Side-chain replacements in a minibinder against a resolvase HTH domain-containing protein

The target is a resolvase HTH domain-containing protein from Streptosporangiaceae, or possibly one domain of it: MAGRRPKIDRVQLGRLVEAGWSVQELAERFGVSESGVLQAKRAAGLSKAMLDHSRAIPWRLRAEHRQSGPATNLRNLSAVAQGRKIPEEKLNTALRWARRLVDGGLDIAYRPEDGFCEITASEDSHIAALLADVRRVVEE

The starting binder has 72 residues: GPGPEYVYPYAVDVDDDGDRPYIYYYRVPADAGEDDEDAHEIIGVTNDEDLYDYLEDYPEEAADEVMDYFLR

Predicted structure:
Amino acid sequence: MAGRRPKIDRVQLGRLVEAGWSVQELAERFGVSESGVLQAKRAAGLSKAMLDHSRAIPWRLRAEHRQSGPATNLRNLSAVAQGRKIPEEKLNTALRWARRLVDGGLDIAYRPEDGFCEITASEDSHIAALLADVRRVVEE
Amino acid sequence: GPGPEYVYPYAVDVDDDGDRPYIYYYRVPADAGEDDEDAHEIIGVTNDEDLYDYLEDYPEEAADEVMDYFLR
Repeated sequence: MAGRRPKIDRVQLGRLVEAGWSVQELAERFGVSESGVLQAKRAAGLSKAMLDHSRAIPWRLRAEHRQSGPATNLRNLSAVAQGRKIPEEKLNTALRWARRLVDGGLDIAYRPEDGFCEITASEDSHIAALLADVRRVVEE
Repeated sequence: GPGPEYVYPYAVDVDDDGDRPYIYYYRVPADAGEDDEDAHEIIGVTNDEDLYDYLEDYPEEAADEVMDYFLR
């Protein structure tokens, strides 16, 4: 018995993924399971690898702080530092925030009871290091 | 034992902007071949952005957190 026969044209899959088709829509379109769509996307290199934000956010955030402005900005900078493209508006917002901190001699810190707070920068500034990582990717 | 053992992997599907992430939780017989897509049963799906961010914030805990999310 031959193995699994693929039903998904990789070129057409790529076009529909780029057009924003969901896994459910793709499964219906190609007559395969949602699991089959996910496997086909992975095999075609169309799946995004998960990012790792643990260096940009080295604190254990409480649930109420995870979607705060600083957390969002740190994730956006971290994504760009890892080579991910994000909407220009999100990047510009995060860059303006980070540049304001650095220009003011400030850094970002976190306390569970207070959330994010701005502190006087040290030689080991967290936000300065992250901004430098972003610049290396954007300027390359 | 008296039936197949299972593993419970997860997969993430996200667009370029990171909007509308989808996290899929599976049940797969431990002896299923990698090419046997019919053996991969999706038993949970979510587009919870807080969960997705948590998985990227704490990657060492991701598998346990997905399991807790769907089995709680």

In the starting model, the binder's strands lie against target V23, E34, L38, K41, K48 and M50. Its first helix and the residues just after it reach target M50 through H53, along with R60, R66, Q67 and R75. The site mixes hydrophobic side chains with many basic ones, and the binder is strongly acidic.

Nothing here has been measured: the structures and all changes in binding are computed predictions. Each mutant is built on, and compared with, the best design so far, called the baseline.

1. D53Y is predicted to impair binding. In the binder's first helix, D53 hydrogen-bonds to target Q67 and forms a salt bridge with target R75. Tyrosine rests against both but makes neither polar interaction, so added bulk seems a poor substitute for the carboxylate. The salt bridge from binder D16 to target K48 also goes, as does the hydrogen bond from binder E56 to the target L51 backbone.

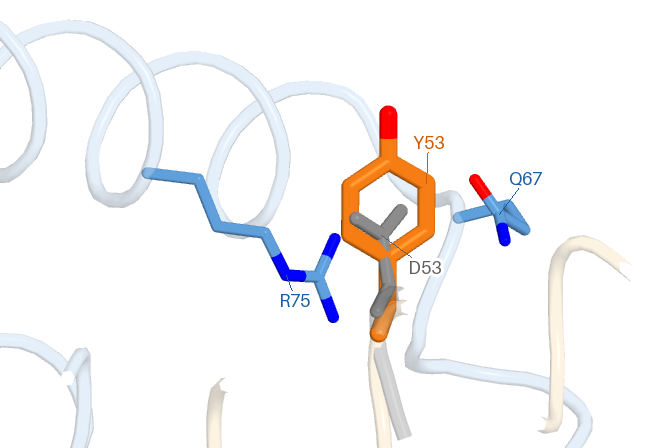
Binder D53Y beside target Q67 and R75, with the old side chain in gray, the new one in orange and target residues in blue. Each close-up shows one of several predicted models, with close polar atoms joined by dashes; some don't hold up in repeat predictions, and the text doesn't count them.

2. With I42M, predicted binding is much weaker. Binder I42, on the third strand, sits against target E34, while the mutant cannot be placed reliably on the target. Losing a strand-favoring, beta-branched residue may matter in this particular sequence, but there are no new contacts to test that idea against.

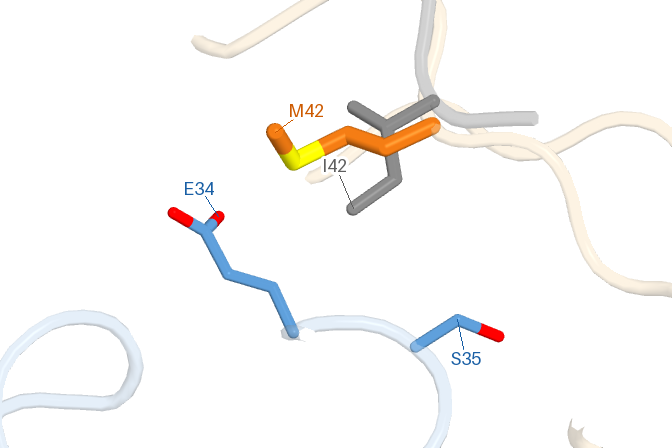
Binder I42M, overlaid on the baseline pose, with target E34 and S35.

3. Y26N weakens predicted binding sharply. The tyrosine, on the binder's second strand, only grazes target L38, yet with asparagine the complex has no well-defined arrangement. So slight a contact does not explain the loss. The ring may instead support the binder's own sheet.

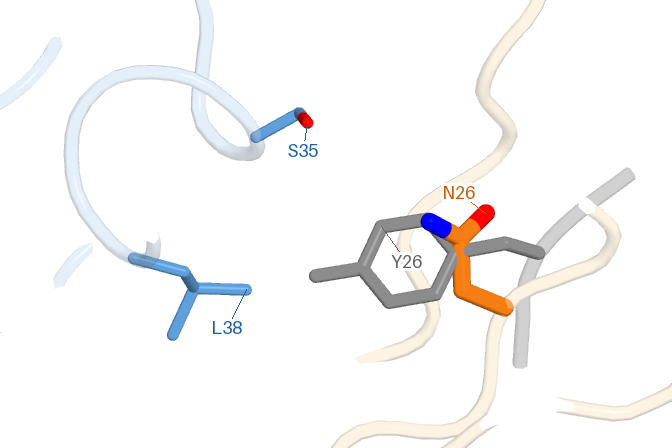
Binder Y26N, superimposed on the baseline pose, with target S35 and L38.

4. For D13P, predicted binding is weaker. Binder D13, on the first strand, lies against target L38 and pairs with the charge of target K41. Proline removes both the carboxylate and the backbone NH, and either loss could be why the mutant finds no dependable position on the target.

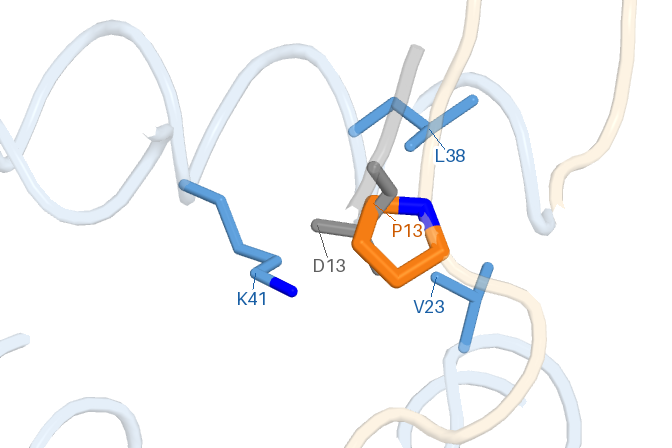
Binder D13P, laid onto the baseline pose, with target V23, L38 and K41.

5. D17Q is predicted to impair binding severely. This binder loop residue merely brushes target P87, and the glutamine mutant's placement is uncertain. Aspartate might shape the loop or add to the attraction toward a basic surface, but the contacts leave the result unexplained.

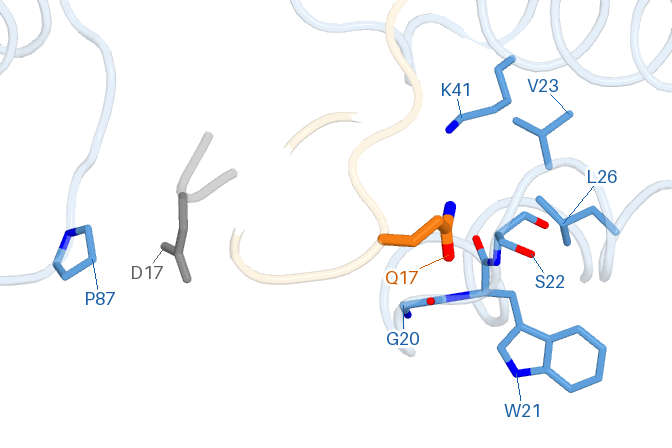
Binder D17Q, overlaid on the baseline pose, with target G20, W21, S22, V23, L26, K41 and P87.

6. With P9R, predicted binding is much stronger, and this mutant becomes the baseline. Neither residue at this first-strand position keeps a steady contact with the target. Elsewhere, binder D16 gains contact with target G20, and binder Y52 leaves target M50. The benefit is probably indirect: replacing proline restores a backbone NH and may let the strand take a more regular shape.

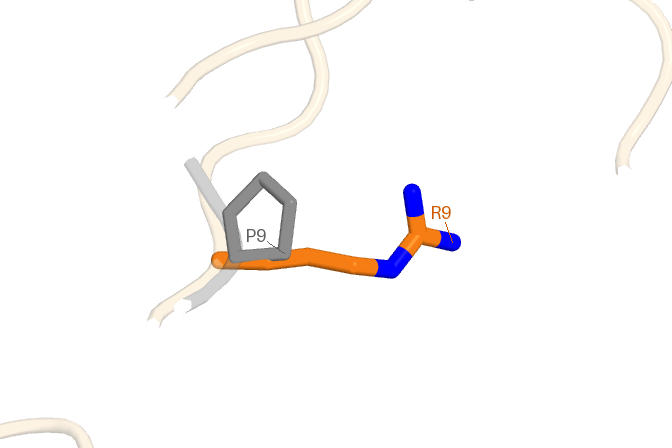
Binder P9R, with the old binder laid onto the new pose and no target residue near enough to draw.

7. Y58H is predicted to improve binding and is carried forward. In the loop after the binder's first helix, tyrosine lies against target R60 and hydrogen-bonds to the backbone of target W59 and L61. Histidine keeps only the R60 contact, so the gain is not evident from the contacts. Perhaps the smaller ring fits more easily between the binder's helices.

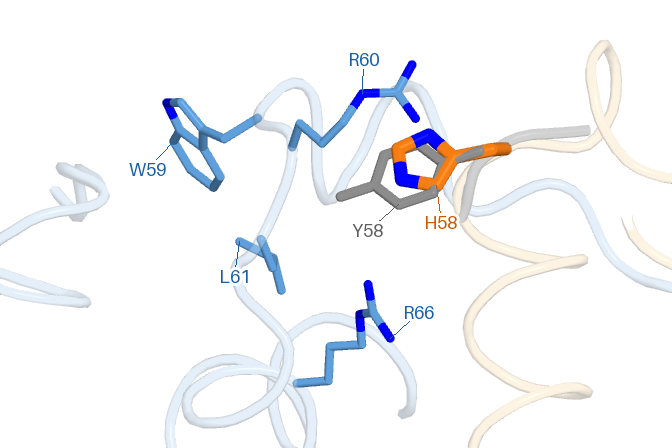
Binder Y58H with target W59, R60, L61 and R66.

8. H40S+I42M strengthens predicted binding, and both replacements join the baseline. Serine keeps the loop histidine's hydrogen bond to target R42 but loses its backbone hydrogen bond to target Q39. Methionine lies against target S35 and Q39, as isoleucine does by this stage. Binder E37 moves from target A43 to A40, binder Y52 returns to target M50, and binder D53 loses its salt bridge to target R75. Neither replacement can be credited alone, though the contrast with mutant 2 suggests that the effect of I42M depends on the surrounding sequence.

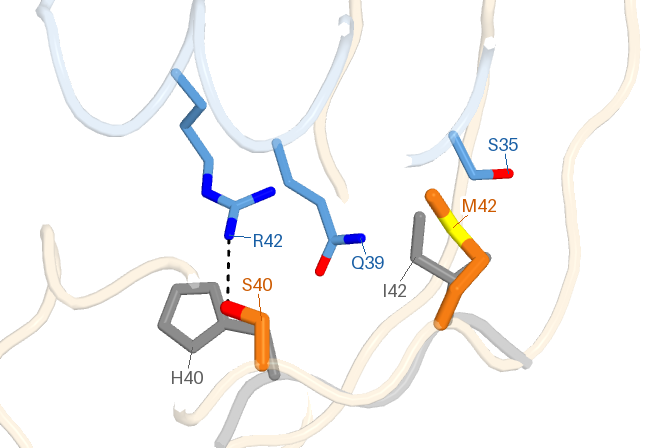
Binder H40S+I42M with target S35, Q39 and R42.

9. Y22A makes predicted binding far weaker. From the binder's second strand, Y22 covers target V23 and L38. Alanine makes no lasting contact, and the binder adopts a different pose. The ring probably anchors the sheet on this hydrophobic patch, which a methyl group is too short to do.

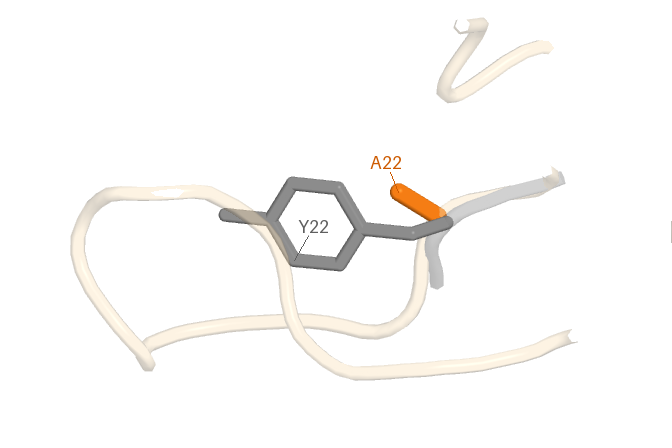
Binder Y22A, with the old binder superimposed on the new pose and no target residue within drawing range.

10. Predicted binding falls steeply with S40M. The binder serine's hydrogen bond to target R42 disappears, and methionine finds no steady partner. As the pose shifts, binder Y24 loses its hydrogen bonds to target R42 and the target L38 backbone, and binder Y26 comes off R42. Both histidine and serine bond to this arginine, suggesting that the position needs a polar partner for it.

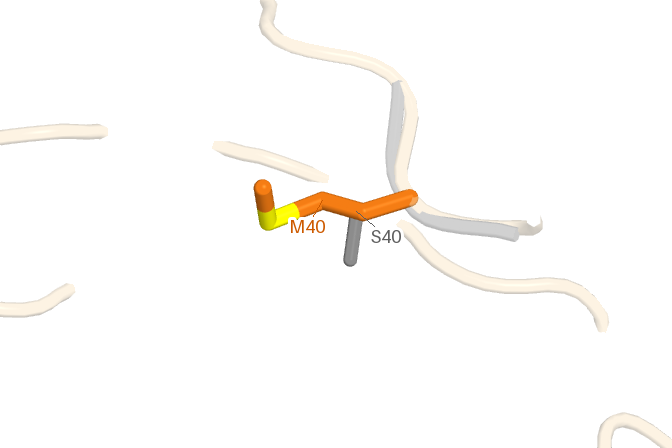
Binder S40M, with the old binder laid onto the new pose and no target residue close enough to show.

11. D13S is predicted to impair binding greatly. In this baseline, binder D13 touches target L38, K41 and S47, forms a salt bridge with K41 and hydrogen-bonds to the target K48 backbone. The serine mutant has no reliable docking arrangement. Since serine retains the NH that proline lacks, the missing carboxylate is the likeliest common cause of the two losses.

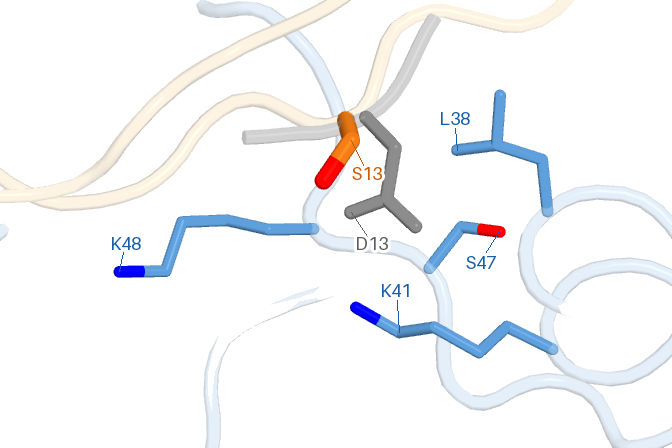
Binder D13S, overlaid on the baseline pose, with target L38, K41, S47 and K48.

12. For D53F+L55I, predicted binding is much weaker. Phenylalanine rests against target Q67 and R75 without the aspartate's hydrogen bond to Q67, while isoleucine preserves the leucine's contact with target M50. Binder D17 gains contact with target P87, and binder D38 loses its salt bridge to target K7. The echo of D53Y points to the lost Q67 bond, but a beta-branched isoleucine in the helix could also contribute.

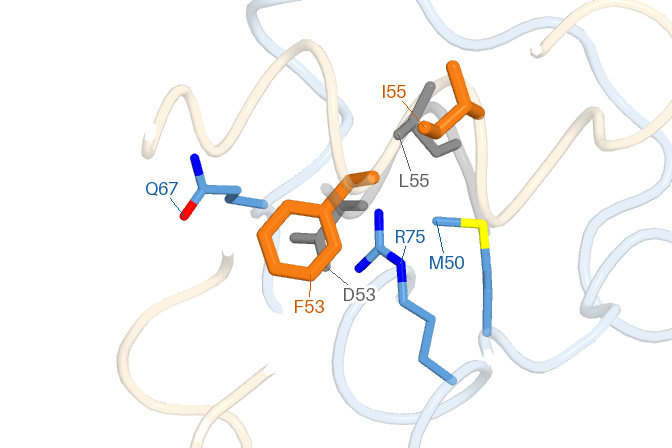
Binder D53F+L55I with target M50, Q67 and R75.

13. H58M brings a large drop in predicted binding. Binder H58 lies against target R60, whereas the methionine mutant cannot be positioned with confidence. Both tyrosine and histidine offer the arginine a flat ring, and a flexible aliphatic chain may be unable to give the same support.

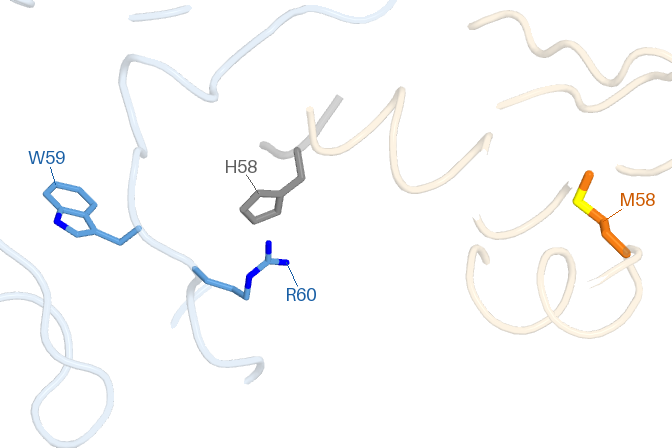
Binder H58M, superimposed on the baseline pose, with target W59 and R60.

14. D38W+M42N is predicted to impair binding substantially. In the binder's loop, tryptophan trades the salt bridge with target K7 for contact with target R5. On the third strand, asparagine hydrogen-bonds to target S35 but gives up methionine's contact with target Q39. The pose shifts, pulling binder D13 off target L38, K41 and S47. Binder R9 now hydrogen-bonds to target Q39 but also approaches the like charge of target R42. The new bonds apparently do not repay this disruption, and neither replacement can be singled out.

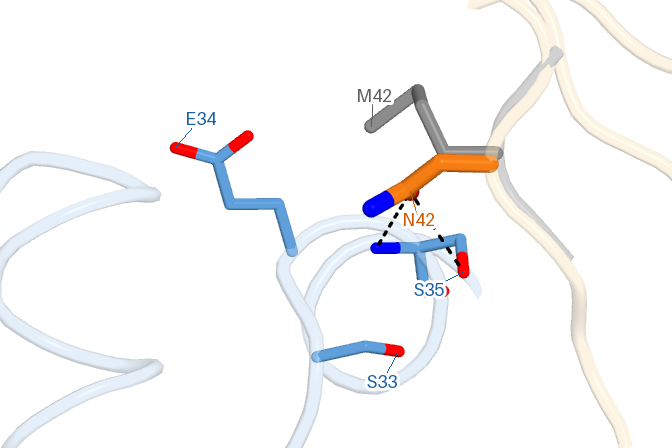
Binder M42N, with the old binder laid onto the new pose, beside target S33, E34 and S35.

15. With D16W+Y54N, predicted binding is far weaker. Binder D16 touches target G20 and makes a backbone hydrogen bond to target K48, whereas tryptophan simply leans on K48. Asparagine retains the tyrosine's contact with target R66 but not its hydrogen bond to target R60. The first strand also slides: binder D13 switches its salt bridge from target K41 to R42, and binder V14 takes over from V12 at target M50. A bulky indole in the adjoining loop could drive that shift, although its effect is not isolated.

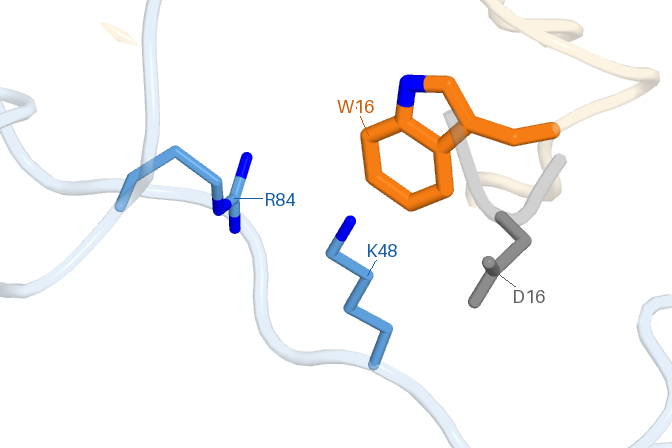
Binder D16W, with the old binder laid onto the new pose, beside target K48 and R84.

16. Y54Q leaves predicted binding essentially unchanged, and the baseline keeps its tyrosine. Glutamine stays against target R66 but loses the hydrogen bond to target R60. Binder D57 gains a backbone hydrogen bond with target S54, and binder H58 bonds to the target W59 backbone, while binder D38 loses its salt bridge to target K7. These changes may offset one another. The ring appears dispensable, which casts more suspicion on D16W in the previous mutant, though asparagine suits a helix less well than glutamine.

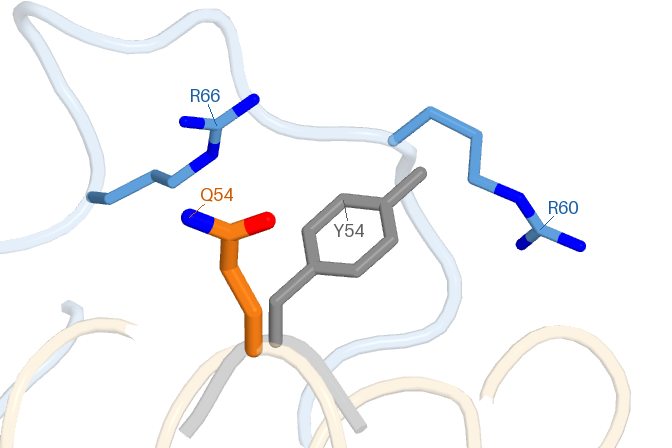
Binder Y54Q with target R60 and R66.

The best design overall is mutant 8, which carries P9R+H40S+I42M+Y58H. Its predicted binding is much stronger than that of the starting binder, and its interface is modelled with confidence.

Its sequence is: GPGPEYVYRYAVDVDDDGDRPYIYYYRVPADAGEDDEDASEMIGVTNDEDLYDYLEDHPEEAADEVMDYFLR

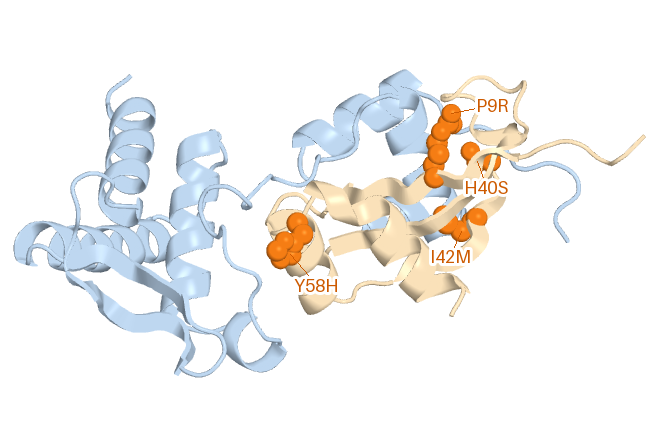
The whole final complex, with the target in pale blue, the binder in pale orange and side chains that differ from the start as orange spheres.

Against this target, the predictions favor well-placed acidic and polar groups around a few hydrophobic contacts. On the binder's sheet and adjoining loops, that means aspartate at 13 for target K41, a large side chain such as tyrosine at 22 for target V23 and L38, and a hydrogen-bonding residue at 40 for target R42, supported by binder Y24 and Y26. On the helical side, they favor aspartate at binder 53 for target Q67 and a ring at binder 58 for target R60, with histidine ahead of tyrosine. Binder Y10, V12, Y52, L55 and E56 surround target M50, although none is tested alone.

The predictions also prefer arginine to proline at binder 9, even without direct contact. Binder 54 tolerates glutamine, and methionine at binder 42 is favored only in the company of the other retained replacements. They argue against proline in the first strand, against aromatic residues in place of the binder's interface aspartates, and against treating lightly contacting residues such as binder D17 as free to change.